# Designing a minibinder against a YdhG-like domain-containing protein

The target was a YdhG-like domain-containing protein.

Target sequence: MSTNTETQKSARTSQGFTDDEKAAMRERAKELKAEARISKNKAEGENAALAAIAAMQEPDRSMAARLHEIIKANAPSLSAKTWYGMPAYADNDGNVICFFQSAEKFKARYATLGFNDRAKLDEGDMWPTAFALKGLTAVEEARIVALVKKAVS

Starting binder: MTENELIEEIRRLRDAAKTPEEGYRGVKEAIRLMRQVFPEMDLDDPEEIIWELANDPALSGGGPTAEAYRVALQLAVDISAFLAMRRRRQ

Backbone model:
């Protein structure tokens, strides 16, 4: 019936893999798949954010583009996406931490840099969660760098 | 071909795979080289796992893509490193 000796001899002359070894290889495959999907999703989100920025009128388009680069450089843990059609920057759980609202979108006198509930800007019992932007000088950029770093701290 | 040369060659195949055809040929070549470098091992199951990843619909949306093949070639790198370590324990 079964040739137990030949089965064992085949294993000795051509080494197979245990169930645990095969499971480890399959787990590695799942890890690589998950990593590739995350990278693809991040790229797609950034492209959508950049498209939303490109559709803005000046001066908001230039401000949003610069803000995008500031956030990318200073809060690399955040991923760009769109949120209600606005460029937005979310944590690994998908919670939007901050966003840029163009003046045109809401017929306002200024654009807005806004921070949501999960932004770690707490200071006492009252703190700002939104900022009017009419221009970005080196002074405003330095302030925004500090805010963004604090928000994700 | 040494184990390190195998791993570096699989990495080159991965980086060169810019079309689905190049990816497919890259995976086939990687497996051929792995079998040449590790003839004492039965690589049927490792090969199956590599191809399952290359053809995984979650990576390709149901059709072959260079990206899916590059991910599979990275698995071939990782498996080749494991095979090298296993050989050294003899």
């Amino acid at each position: 019936m079964s040739t137990n000796t030949e089965t064992q001899k085949s294993a000795r002359t051509s080494q197979g893999f245990t169930d645990d070894e095969k499971a480890a290889m399959r787990e590695r495959a799942k890890e690589l798949k998950a990593e590739a999907r995350i990278s693809k999703n991040k790229a797609e989100g950034e492209n959508a954010a950049l498209a939303a920025i490109a559709a803005m009128q000046e001066p908001d388009r230039s401000m949003a583009a610069r803000l995008h680069e500031i956030i990318k450089a200073n809060a690399p843990s955040l991923s760009a996406k769109t949120w209600y059609g606005m460029p937005a920057y979310a944590d690994n759980d998908g919670n939007v931490i901050c966003f840029f609202q163009s003046a045109e979108k809401f017929k306002a006198r200024y654009a807005t840099l806004g921070f949501n509930d999960r932004a770690k800007l707490d200071e006492g019992d009252m703190w700002p969660t939104a900022f009017a932007l009419k221009g970005l000088t080196a002074v405003e950029e330095a302030r925004i760098v500090a805010l963004v770093k604090k928000a994700v701290s | 071909m040494t184990e390190n040369e195998l791993i570096e060659e699989i990495r080159r195949l991965r980086d060169a795979a810019k079309t689905p055809e190049e990816g497919y040929r890259g995976v086939k070549e990687a497996i051929r080289l792995m079998r040449q470098v590790f003839p004492e091992m039965d690589l049927d199951d490792p090969e199956e796992i590599i191809w399952e990843l290359a053809n995984d619909p979650a990576l390709s949306g149901g059709g072959p893509t260079a990206e899916a093949y590059r991910v599979a070639l990275q698995l071939a790198v990782d498996i080749s490193a494991f095979l090298a370590m296993r050989r050294r324990r003899q």

All structures and binding effects here were predicted from computer models, not measured.

1. The D56E/V71L/I79H/R86K design was predicted to perform far worse than its parent, the starting binder, and was dropped. In the parent, D56 paired with target K33, V71 and I79 rested on target L32 and M25, and R86 reached target Q15, G16, F17 and E21. The variant could not be placed reliably on the target, so no single swap could be blamed.

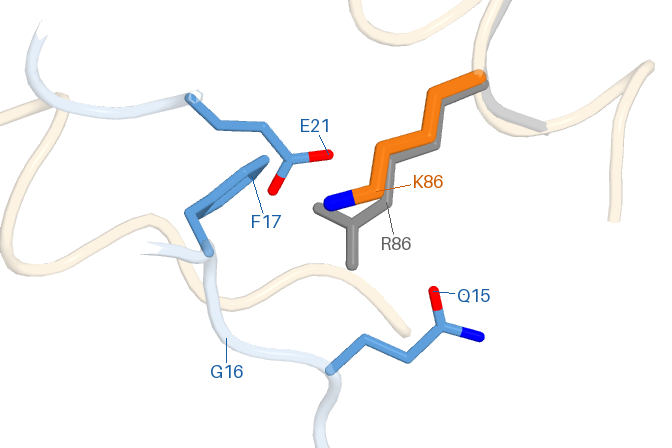
R86K overlaid on the parent's pose, with the old side chain gray, the new one orange, and target Q15, G16, F17 and E21 blue. Each close-up shows one of several predicted models, with close polar atoms joined by dashes; the text counts only contacts that most of the models share.

2. L75K/F82K/R86Y/R89Y was predicted to weaken binding sharply, and the parent stayed. No trustworthy model of the complex emerged. Binder L75 had lain against target R28, A29 and L32, and binder F82 against target F17, E21 and M25. Charged lysines plausibly suited these largely nonpolar contacts poorly, and tyrosine could not reproduce R86's salt bridge to target E21.

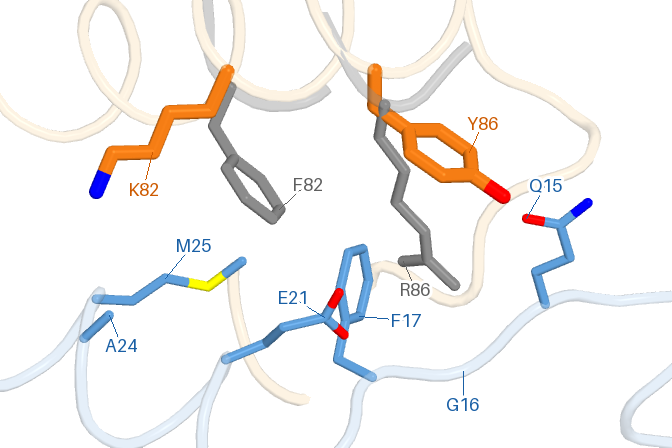
R86Y and F82K overlaid on the parent's pose, with target Q15, G16, F17, E21, A24 and M25.

3. The D42L/I49V/L53F/L83V change badly hurt predicted binding and was discarded. Binder D42 had made a backbone hydrogen bond with target Q15, while I49 touched target M25 and R26, L53 target A29, and L83 target F17. The shorter valines may have loosened that packing, but the variant's position was too uncertain to tell.

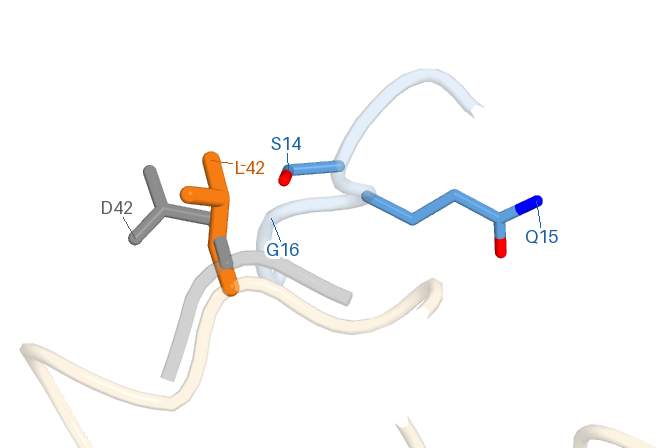
D42L beside target S14, Q15 and G16.

4. With E40N/M41S/P46H/R86N, computed binding fell steeply, leaving the parent in place. Again the models gave no dependable arrangement. Binder M41, P46 and R86 had all touched target F17, so replacing them together may have stripped that aromatic ring of its cover.

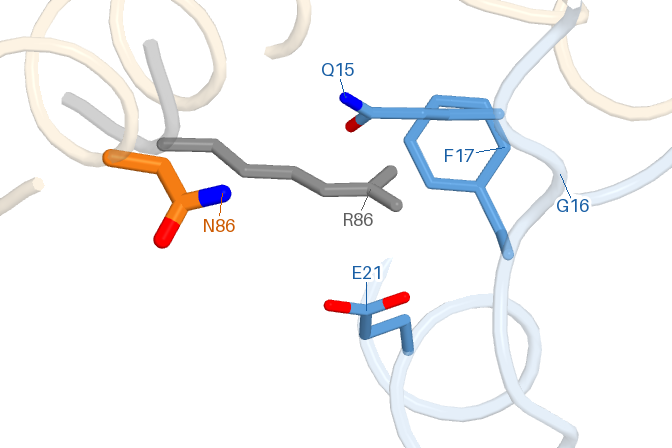
R86N overlaid on the parent's pose, with target Q15, G16, F17 and E21.

5. The I79F/A81Q variant showed improved predicted binding and became the parent. Binder F79 kept the contact with target M25 and added a backbone hydrogen bond to target Y84. Where A81 had had no consistent partner, the longer, polar Q81 leaned on target W83 and hydrogen-bonded to target D117. The binder's first helix also engaged, E8 with target R118 and R11 with target N95. This wider footprint seemingly outweighed lost packing at binder I49 and L53.

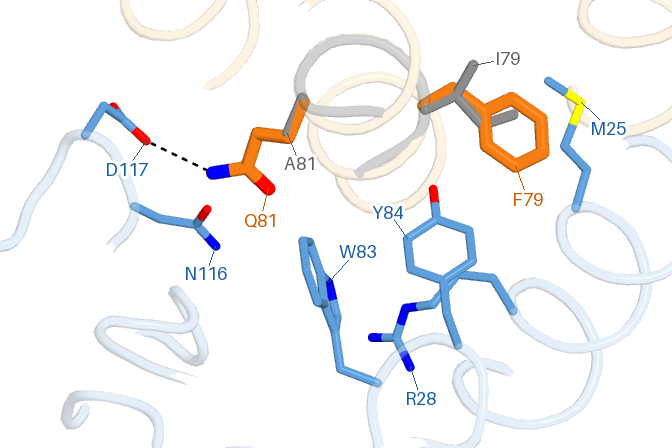
I79F and A81Q, with the old binder overlaid on the new pose, near target M25, W83, Y84 and D117.

6. Against the target, R11M/R14I/D45A/D56F was expected to perform far worse than the parent and was set aside. Binder R11, D45 and D56 had formed salt bridges with target D117, K22 and K33, respectively. Nonpolar replacements cannot make those pairs, a likely cause, though there was no reliable structure to check.

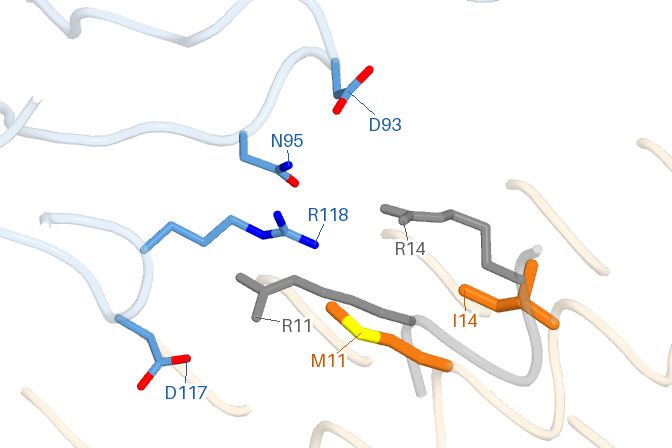
R11M and R14I with target D93, N95, D117 and R118.

7. In the computational screen, V27I/M41F/V71L/S80A was predicted to strengthen binding, and all four swaps were carried forward. Binder M41 had touched target F17, and the broad ring of F41 covered target Q15 as well. L71 met target L32 and A36, as valine had, while I27 and A80 made no lasting target contact. Fuller packing may have helped, even though binder R86 lost its hydrogen bond to target G16. V71L had also been in design 1, a reminder that a group's result is no verdict on each member.

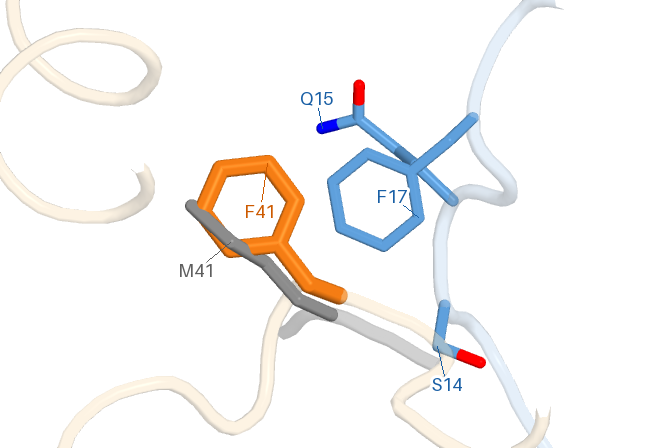
M41F with target S14, Q15 and F17.

8. The E40D/D45M/L75H/F82L change was roughly neutral for predicted binding and was not kept. Binder D40 added a hydrogen bond to target Q15, and H75 preserved leucine's contacts while bonding to the backbone of target M25. Meanwhile, M45 gave up the salt bridge to target K22, and the smaller L82 held target M25 and Y84 but let go of F17 and E21. Gains and losses may have cancelled.

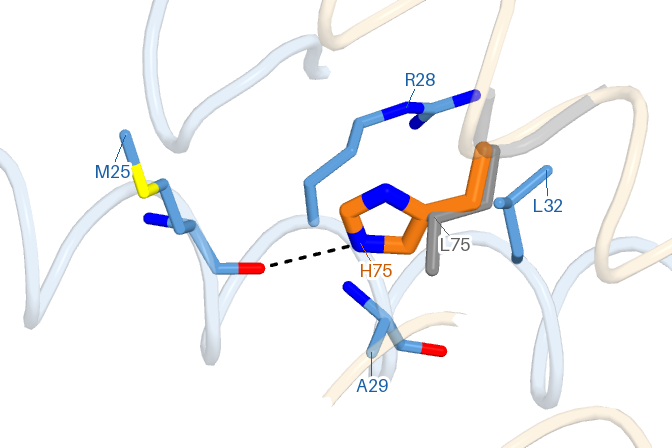
L75H among target M25, R28, A29 and L32.

9. For E40D/L43F/L71Y/F82H, the predicted direction of binding was sharply downward, so the parent remained. Binder D40 lacked E40's backbone bond to target Q15, and F43 lost leucine's hold on target F17. H82 hydrogen-bonded to target E21 but abandoned F17, M25 and Y84, while binder Y71 kept leucine's partners. Since leucine at 82 had been tolerated in design 8, that position may need nonpolar character more than a ring.

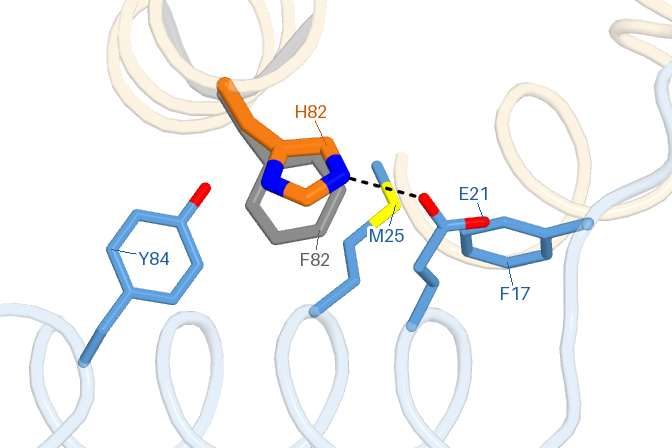
F82H with target F17, E21, M25 and Y84.

10. In modelled binding, the R11I/L43I/L75H/F79W variant was severely impaired and went no further. Binder I11 lost arginine's links to target N95, D117 and R118, and I43 fell away from target F17. The bulky W79 reached target F17 and M25 but lacked the backbone bond to target Y84. H75 behaved much as in the neutral design 8, making the other swaps likelier causes.

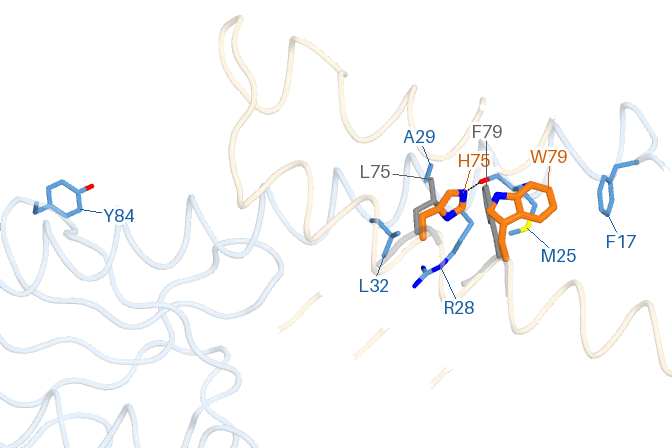
L75H and F79W with target F17, M25, R28, A29, L32 and Y84.

11. The E8K/E40N/D42A/L53Q design was computed to perform far worse than the parent and was rejected. Binder positions 40 and 42 kept their backbone bonds to target Q15, and Q53 gained a hydrogen bond to the backbone of target A29. However, the salt bridges from E8 to target R118 and from D42 to target R12 vanished. Removing acids near these arginines may have been the cost.

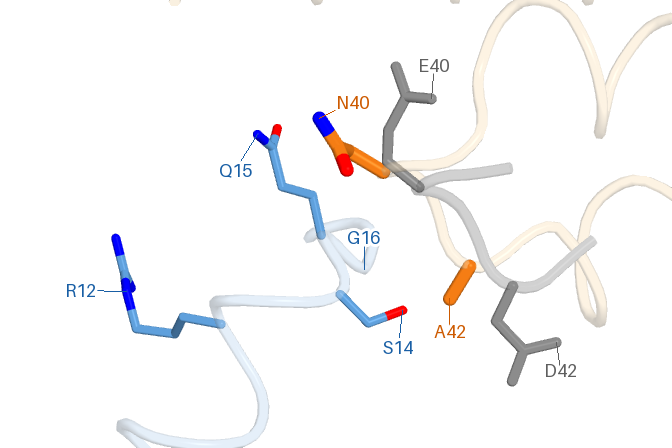
D42A and E40N with target R12, S14, Q15 and G16.

12. P39I/L53M/D78A/F79Y was predicted to weaken binding greatly, and the parent was retained. Binder D78 had formed a salt bridge with target R28 and a hydrogen bond with target W83, and alanine supplied neither. Y79 bonded to the backbone of target M25 but lost the bond to target Y84, and the binder's first helix shed polar contacts too. I39, like proline, only grazed the target, and M53 added packing, so positions 78 and 79 were the stronger suspects.

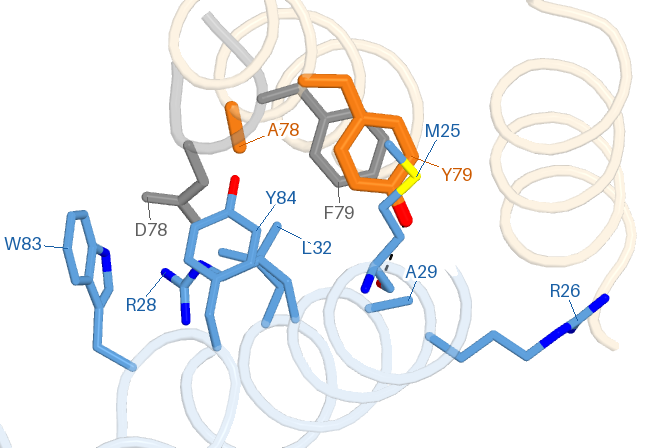
D78A and F79Y with target residues including M25, R28, W83 and Y84.

13. The E22L/Q36E/D56E/G63E change helped predicted binding, and this design became the parent. Only binder E56 steadily touched the target. One carbon longer than aspartate, it kept the salt bridge to target K33 and also lay against that lysine. Elsewhere, binder I7, L71 and F79 gained packing with target D117, K33 and Y84, respectively, while binder L59 left K33. The other three swaps may have acted through the binder's fold or charge, so D56E could not take sole credit.

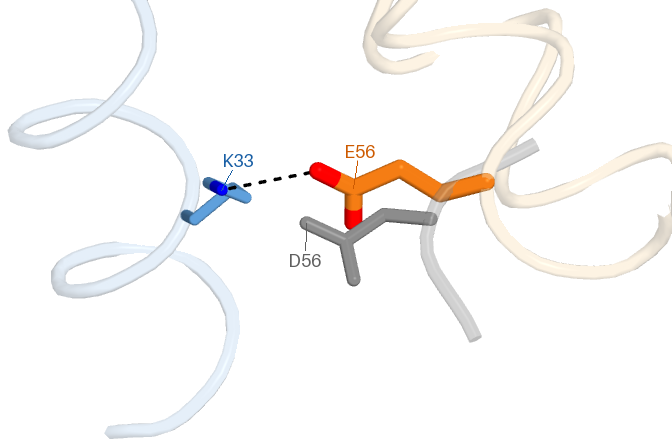
D56E beside target K33.

14. With R35V/E40A/D42E/L75F, computed binding moved neither clearly up nor down, and the parent stood. Binder F75 added target M25 to leucine's contacts, and E42 kept its backbone bond to target Q15. Perhaps offsetting the gain, A40 lost its own bond to Q15, and binder L43 slipped off target F17. Position 35 stayed out of the interface.

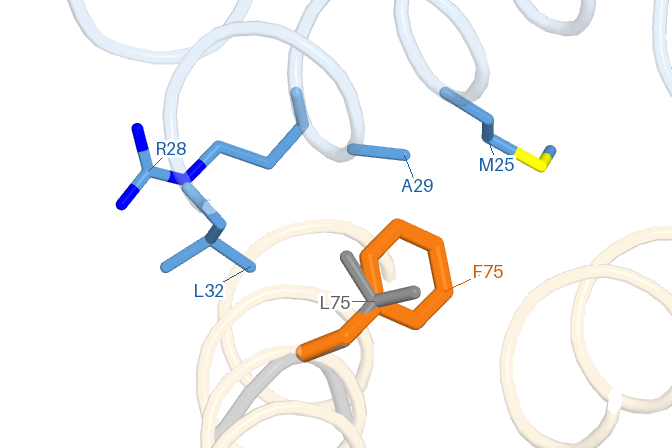
L75F among target M25, R28, A29 and L32.

15. The L53I/R89N variant had impaired predicted binding and was not adopted. Binder I53 touched target A29 as well as K33, but the short, neutral N89 lost arginine's salt bridge to target E21. Binder E56, F79 and F82 also lost packing against target K33, Y84 and F106, respectively. Either swap could have been responsible.

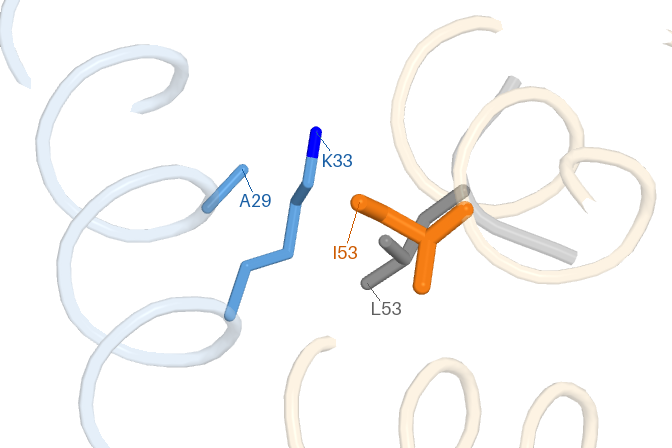
L53I with target A29 and K33.

Design 13 was the best overall, with a confidently modelled interface and far better predicted binding than the start. It combined I79F/A81Q, V27I/M41F/V71L/S80A and E22L/Q36E/D56E/G63E.

Final binder: MTENELIEEIRRLRDAAKTPELGYRGIKEAIRLMREVFPEFDLDDPEEIIWELANEPALSGGEPTAEAYRLALQLAVDFAQFLAMRRRRQ

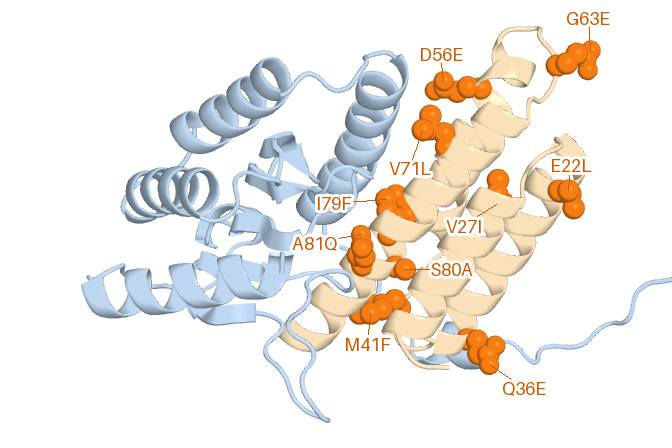
The final complex, with the target pale blue, the binder pale orange, and side chains that differ from the start as orange spheres.

Because swaps always came in groups, the preferences of individual positions are inferences. The predictions favor a nonpolar core, with binder F41, L43, P46, F82 and L83 around target F17, and binder I49, L71, L75 and F79 along the target helix from M25 to A36. Phenylalanine fared best at 79, where it also met target Y84, and it arrived with a polar Q81 that reached target W83 and D117. Position 75 appeared more forgiving, taking histidine or phenylalanine in neutral designs.

Around that core, the predictions favor complementary charges: binder acids at 8, 52, 56 and 78 facing target R118, R26, K33 and R28, and binder arginines at 11, facing target D117, and at 86 and 89, facing target E21. Binder D45's pairing with target K22 seemed more dispensable. The binder loop at 40 and 42 held target Q15 through its backbone with several different side chains.

The predictions argue against removing several salt bridges at once, putting lysine at binder 75 or 82 or histidine at 79 or 82, or enlarging F79 to tyrosine or tryptophan. Every design that replaced binder R11, L43, L53, D78, R86 or R89 was also predicted to bind worse, even when the replacement was chemically similar.